Engineer: The target is citrate lyase subunit gamma from Acidaminococcaceae.

Target sequence: MEFTDKMVTAGSNAKHDLLLRLELGGTTREIEVHSKVEKKFGDAIRADVNQVLDEYQIQGAKVEVEDLGAWDFAILARTETAVKRALKKEEAAK

Starting minibinder sequence: MSEADKQALLSLLKEAKKEAKKLESEDDREAALILINAMIRFVQAGGKSDIYGNPSAEEILGAIRFDLSPYLPEEFPQ

Here is the predicted structure of the unmutated complex.
Amino acid sequence: MEFTDKMVTAGSNAKHDLLLRLELGGTTREIEVHSKVEKKFGDAIRADVNQVLDEYQIQGAKVEVEDLGAWDFAILARTETAVKRALKKEEAAK
Amino acid sequence: MSEADKQALLSLLKEAKKEAKKLESEDDREAALILINAMIRFVQAGGKSDIYGNPSAEEILGAIRFDLSPYLPEEFPQ
């Protein structure tokens, strides 16, 4: 997945965490998941990411998730932090 | 998860929240509070996960210690 210098990150490569890359823009959501469990839980991971995007009324974004054993709360938290960082970055560039 | 375990985890998370509010960096403070609030909601709902199965109370305690350690005093999770 290709990002510009508008990309933000949240999380870490620690056990039970995730590293999330996010860039706001456009009218579509692109969610790429890298996980050993993607075949079984990839839809659940995407659902958590989309839940946060819905809460912040984000129409378009690129999201890349590197999952290292994250439970739902970590995915929800890291996505929210990334969204808020991206929104602040947009505001600062105005 | 037992009610006793739930209340013990929530008490720990409330203390973590008090410490996170002391962080001077706005970015770190927001990130820590977002994570703590997500953990609180998760524990209040019974620690149920659609991914990797439901963690035990001990696993949630470990996650509190590992995920929050960058934001908390060195002695906090001890």

Analyst: All structures and effects on binding discussed here come from computational prediction rather than laboratory measurement.

Engineer: In the binder's second helix, Glu30 forms a salt bridge with target Lys88. Does Glu30→Met favour or disfavour complex formation?

Analyst: Neither; predicted binding is about the same, so the starting design remains the reference. Methionine gives up the salt bridge and rests against target Lys84. Either that bridge contributes little, or contact with the lysine's hydrocarbon stem makes up for it.

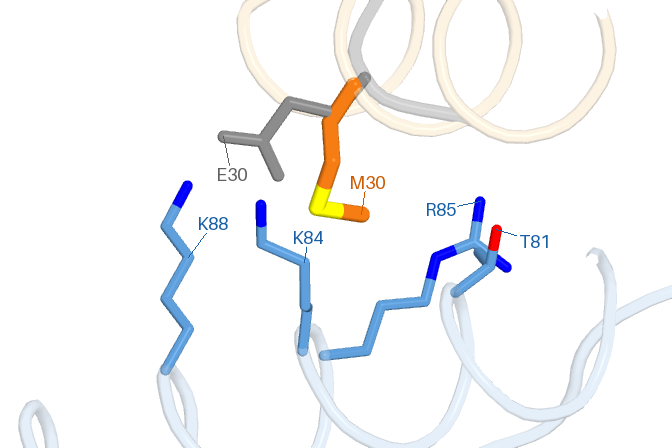
Binder Glu30→Met, with the old side chain in gray, the new one in orange, and target Thr81, Lys84, Arg85 and Lys88 in blue. Here and below, any dashes link polar atoms that lie close in one sampled model; a bond that most other predictions lack is treated as absent in the text.

Engineer: Nearby, binder Asp27 pairs with target Arg85. If I drop Asp27→Thr from the panel, would I miss a better binder?

Analyst: No, drop it; predicted binding declines. Threonine finds no lasting partner on the target, and binder Ser49 loses contact with target Trp71. A short, neutral side chain cannot replace the charge pairing, which probably explains the decline.

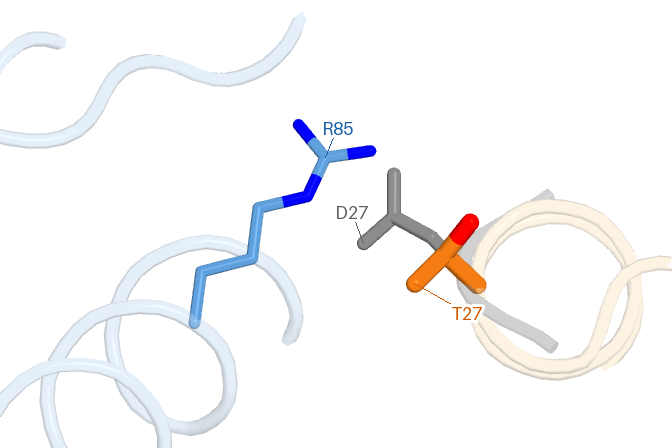
Binder Asp27→Thr, shown with target Arg85.

Engineer: Ile51, in the binder's loop, lies against target Phe41, Ala44, Ile45 and Asp72. What does Ile51→Leu do to binding?

Analyst: It weakens binding in the prediction. Leucine keeps those neighbours and adds target Ile75, while binder Tyr52 reaches target Phe41 and the Ser49 contact with target Trp71 disappears. The contacts don't readily explain the decline, though the different branching may shift the loop.

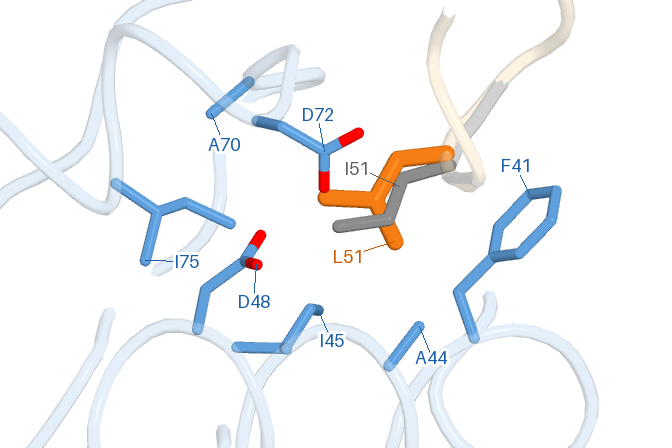
Binder Ile51→Leu, shown with target Phe41, Ala44, Ile45, Asp72 and Ile75.

Engineer: Ile34, in the binder's second helix, sits against Ala77, Glu80 and Thr81 on a target helix. Does Ile34→Tyr reduce the binder's hold?

Analyst: Yes, the predicted hold is greatly reduced. Tyrosine touches target Glu80, Thr81 and Lys84 but not Ala77, and binder Ser49 again leaves target Trp71. The ring may be too large for the space between the helices.

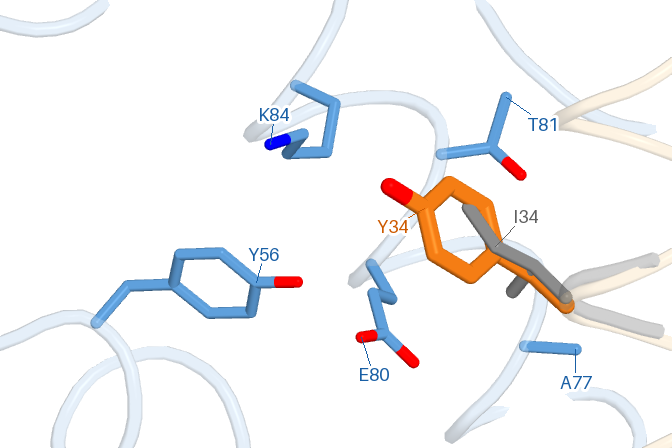
Binder Ile34→Tyr, shown with target Ala77, Glu80, Thr81 and Lys84.

Engineer: At that same position, is Ile34→Ser harmful or helpful to the complex?

Analyst: Neither; it is predicted to be roughly neutral, and the reference stays. Serine loses target Ala77 and Thr81 but hydrogen-bonds to Glu80, suggesting that a small polar group can substitute for hydrophobic packing here. Binder Ser49 leaves target Trp71 in this variant too, so that loss alone is unlikely to explain the earlier declines.

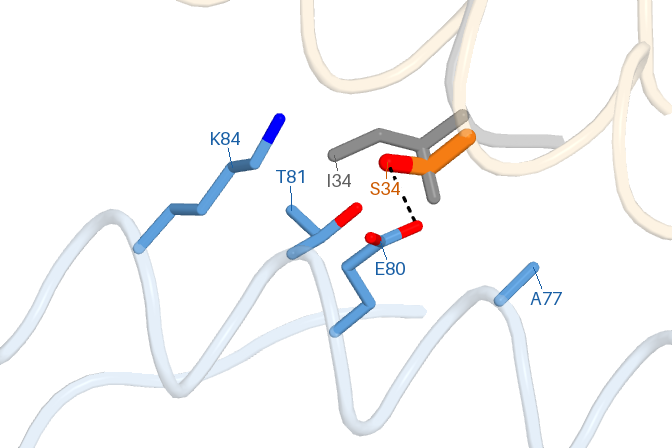
Binder Ile34→Ser, shown with target Ala77, Glu80, Thr81 and Lys84.

Engineer: Phe42, in the binder's second helix, touches target Phe73, and Glu59, in its third, touches target Trp71. What happens to affinity with Phe42→Glu and Glu59→Trp together?

Analyst: Predicted affinity falls. Glu42 lies against target Trp71 and Phe73, while Trp59 contacts target His16 instead of Trp71. Binder Tyr52 also loses its hydrogen bond to target Asp67. Placing a carboxylate against aromatic rings could be costly, but the two replacements cannot be judged separately.

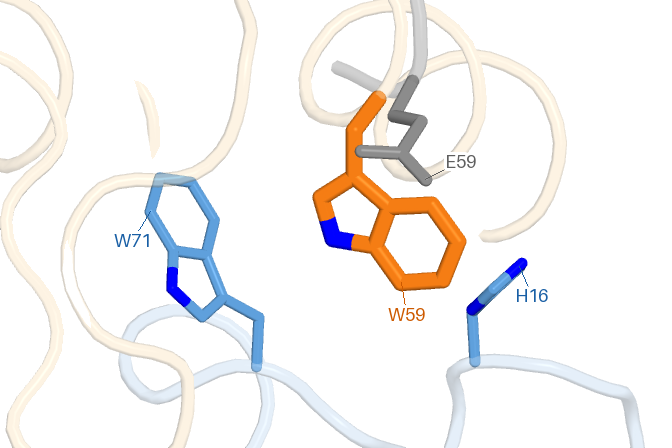
Binder Glu59→Trp, shown with target His16 and Trp71.

Engineer: Back to binder Ile34, beside target Ala77, Glu80 and Thr81. Is complex formation favoured or disfavoured by Ile34→Lys?

Analyst: Strongly disfavoured, according to the prediction. Lysine makes a salt bridge with target Glu80, but it brings its positive charge close to target Lys84 and loses Ala77 and Thr81. Repulsion and excess length probably outweigh the new pairing.

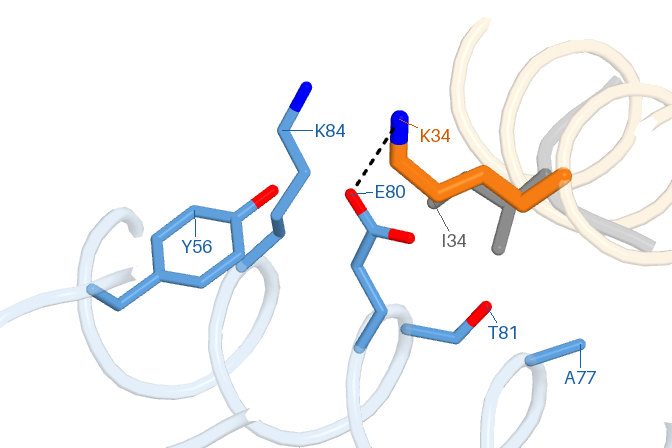
Binder Ile34→Lys, shown with target Ala77, Glu80, Thr81 and Lys84.

Engineer: Pro55, in the binder's loop, rests on target Trp71. Would leaving out Pro55→Phe mean missing a better binder?

Analyst: No, leave it out; predicted binding declines sharply. Phenylalanine still touches target Trp71, but binder Ser49 loses that residue, and binder Ile51 loses target Ala44 and Ile45. Contacts gained elsewhere don't compensate. Proline restricts the backbone, so it may hold the loop in a shape that seats its neighbours.

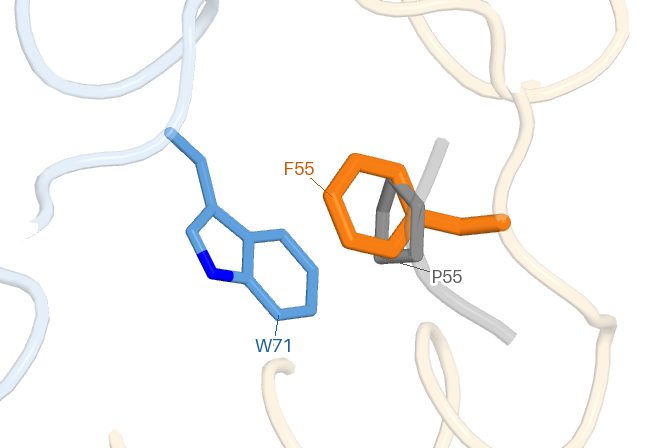
Binder Pro55→Phe, shown with target Trp71.

Engineer: Binder Ile34 meets target Ala77, Glu80 and Thr81, and binder Phe42 meets target Phe73. What does combining Ile34→Met with Phe42→Tyr do to binding?

Analyst: It weakens predicted binding substantially. Methionine keeps target Ala77 and Glu80 but trades Thr81 for Lys84, while Tyr42 stays on target Phe73. Binder Ile51 also loses target Ala44. The result fits a dislike of long side chains at position 34, although the added hydroxyl at 42 could also be responsible.

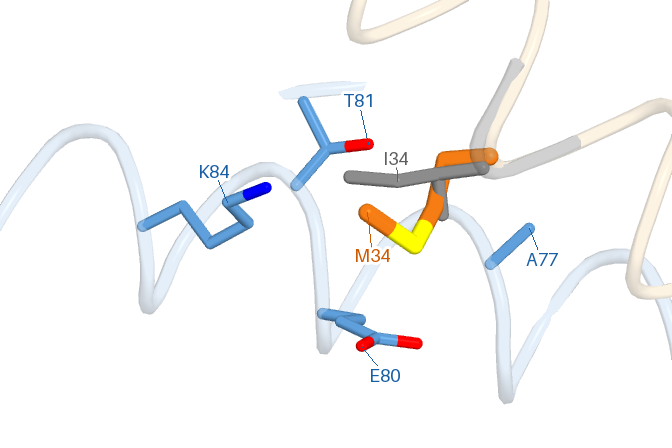
Binder Ile34→Met, shown with target Ala77, Glu80, Thr81 and Lys84.

Engineer: Returning to binder Asp27 and its salt bridge with target Arg85, does Asp27→Leu loosen the hold?

Analyst: Yes, the modelled hold is reduced. Leucine touches target Lys88 instead, and binder Ile51 gains a backbone hydrogen bond to target Asp72. Both neutral replacements at 27 fare worse, which suggests that an acid suits this basic stretch of the target.

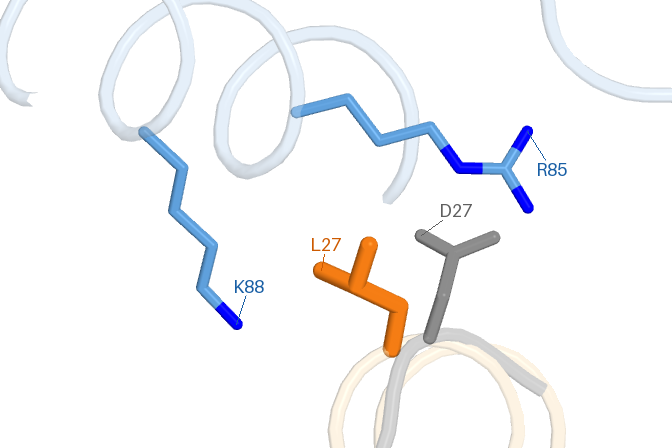
Binder Asp27→Leu, shown with target Arg85 and Lys88.

Engineer: Asp50, in the binder's loop, makes a backbone hydrogen bond to target Asp72, with the two negative charges close together. Is Asp50→Phe harmful or helpful?

Analyst: Helpful in the prediction, and this variant becomes the reference. The backbone bond survives, and the ring settles against target Phe41, Ala44, Ile45, Asp48 and Asp72. It takes over Ala44 and Ile45 from binder Ile51, while binder Phe42 gains target Trp71 and Asp72. Removing the repulsion and covering a largely hydrophobic patch could both contribute.

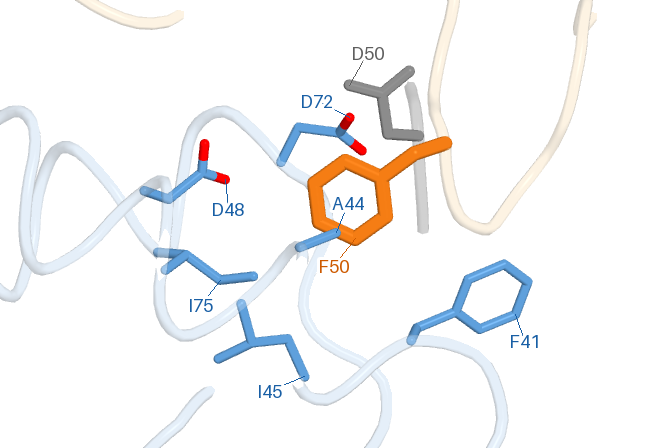
Binder Asp50→Phe, shown with target Phe41, Ala44, Ile45, Asp48 and Asp72.

Engineer: Next door in that new reference, binder Ser49 hydrogen-bonds to target Asp72. What happens to affinity with Ser49→Asn?

Analyst: Computed affinity falls. Asparagine bonds to the backbone of target Asp72 and touches Trp71, while binder Phe42 loses both of those residues. Binder Leu35 also shifts from target Ala77 to Phe73 and Arg78. The larger side chain may disturb a close fit that serine allows.

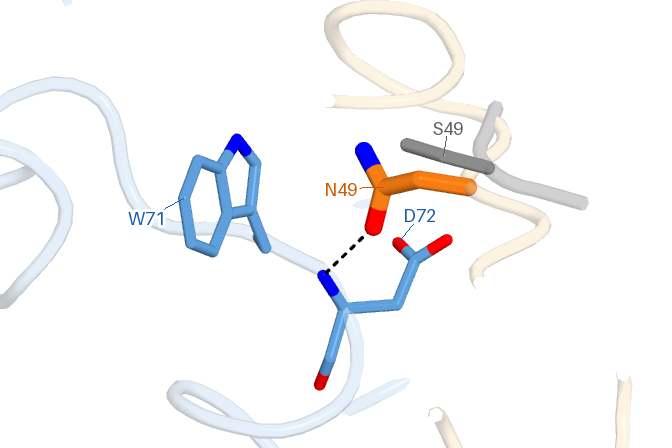
Binder Ser49→Asn, shown with target Trp71 and Asp72.

Engineer: Binder Phe42 now touches target Trp71, Asp72 and Phe73, and Phe66, in the binder's third helix, touches target Lys15 and His16. Do Phe42→Ile and Phe66→Glu together favour or disfavour the complex?

Analyst: They are predicted to disfavour it strongly. Ile42 retains only target Phe73, and Glu66 retains only target His16, forming no salt bridge with Lys15. Losing broad aromatic surfaces is a plausible cause, but I can't say which replacement costs more.

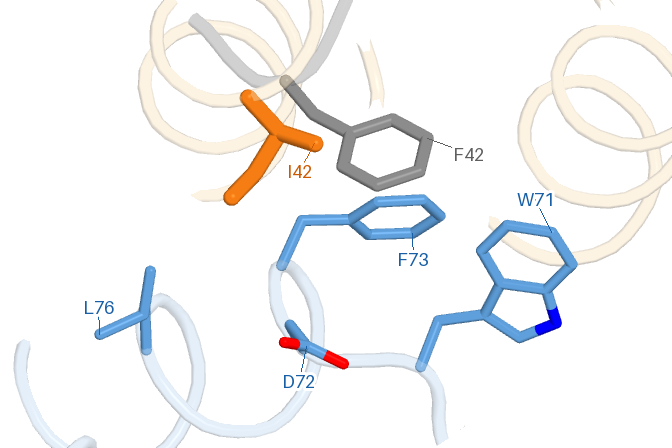
Binder Phe42→Ile, shown with target Trp71, Asp72, Phe73 and Leu76.

Engineer: Binder Phe50 covers the patch around target Phe41, Ala44 and Ile45. Would I miss a better binder by dropping Phe50→Leu?

Analyst: No, it is expected to bind about the same, so Phe50 stays. Leucine keeps just target Ala44 and the backbone bond to Asp72, while binder Arg41 gains a salt bridge with target Glu80. The ring therefore seems dispensable, and much of the earlier gain may come from removing the negative charge beside Asp72.

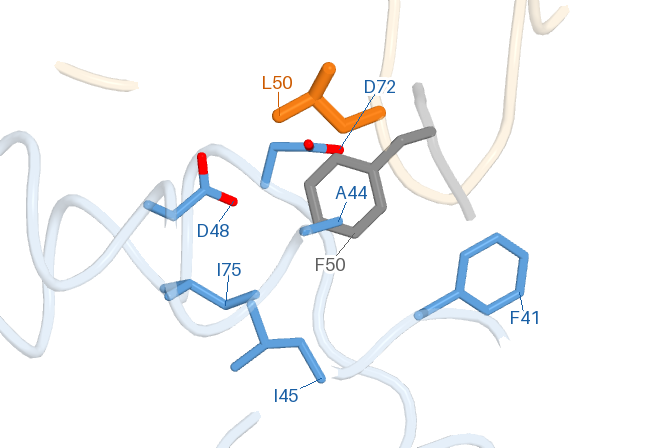
Binder Phe50→Leu, shown with target Phe41, Ala44, Ile45 and Asp72.

Engineer: The reference still has Ile34 against target Ala77, Glu80 and Thr81. What does Ile34→Asp do to binding?

Analyst: It strengthens predicted binding, and this variant becomes the reference. Aspartate hydrogen-bonds to target Thr81 and forms a salt bridge with Lys84, despite lying near the negative Glu80. Target Arg85 now pairs with binder Glu30, while binder Asp27 keeps a backbone hydrogen bond to it. As with serine, a short side chain appears to fit, and this one also complements Lys84.

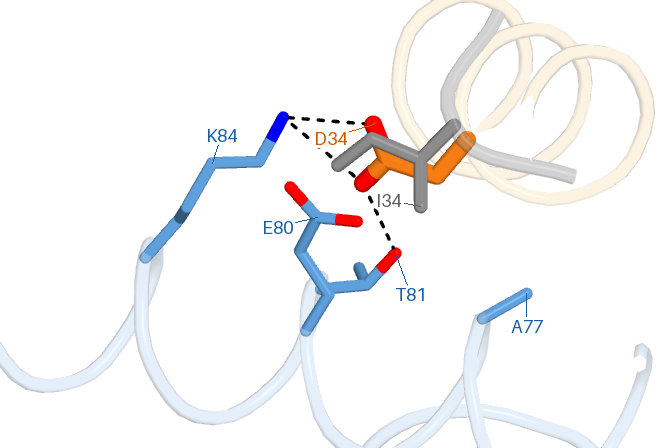
Binder Ile34→Asp, shown with target Ala77, Glu80, Thr81 and Lys84.

Engineer: Binder Ile51 now touches target Phe41 and Asp72, and binder Phe66 lies against target Lys15 and His16. Does combining Ile51→Lys with Phe66→Tyr reduce the hold?

Analyst: No, the predicted hold becomes firmer, and both replacements enter the reference. Lysine stays against target Phe41, forms a salt bridge with target Asp67 and hydrogen-bonds to the backbone of Ala70. Tyr66 keeps the same partners as phenylalanine. The new polar contacts make lysine the likelier contributor, but this variant doesn't separate the two.

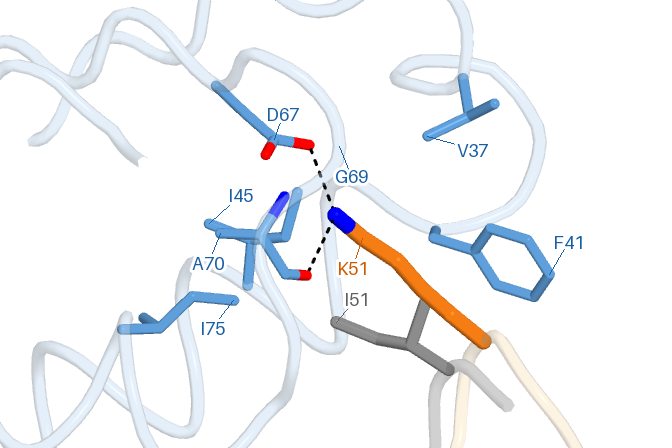
Binder Ile51→Lys, shown with target Phe41, Asp67, Gly69 and Ala70.

Engineer: With binder Lys51 linked to target Phe41, Asp67 and Ala70, is Lys51→Met harmful or helpful?

Analyst: Harmful in the prediction, so Lys51 stays. Methionine lies against target Val37 and Phe41 but makes neither the salt bridge nor the hydrogen bond. Binder Phe50 also loses target Ile75. Since the two side chains have similar reach, the comparison suggests that lysine's charged tip matters.

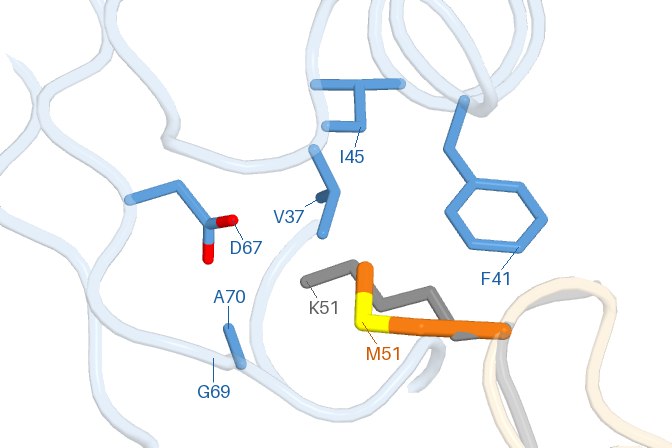
Binder Lys51→Met, shown with target Val37, Phe41, Asp67 and Ala70.

Engineer: Which design comes out best overall?

Analyst: The one carrying Ile34→Asp, Asp50→Phe, Ile51→Lys and Phe66→Tyr. It is predicted to bind far better than the starting design, and its interface is modelled with confidence.

Final sequence: MSEADKQALLSLLKEAKKEAKKLESEDDREAALDLINAMIRFVQAGGKSFKYGNPSAEEILGAIRYDLSPYLPEEFPQ

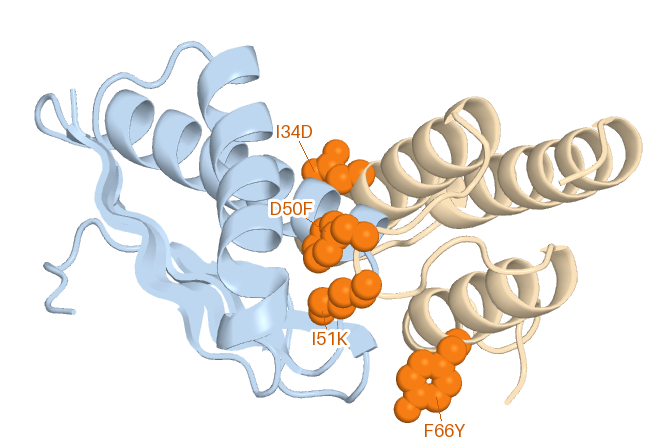
The whole final complex, with the target in pale blue, the binder in pale orange, and side chains that differ from the start as orange spheres.

Engineer: So what does this target want from a binder?

Analyst: The predictions favour a hydrophobic centre flanked by well-placed charges. Binder Leu35, Ala38, Met39 and Phe42 cover the surface around target Phe73 and Ala77, while Phe42, Tyr52 and Pro55 gather around target Trp71. Phenylalanine at 42 and an aromatic at 66, beside target Lys15 and His16, look worth keeping, though both were changed only in pairs.

Along the target helix bearing Lys84, Arg85 and Lys88, they favour an acid at binder position 27 and a short side chain at 34, preferably aspartate. Position 30 tolerates methionine. In the binder's loop, they favour serine at 49, phenylalanine or leucine at 50, lysine at 51 to reach target Asp67, and proline at 55.

They argue against long or bulky side chains at 34, a negative charge at 50 beside target Asp72, and replacing Ser49 with asparagine or Pro55 with phenylalanine.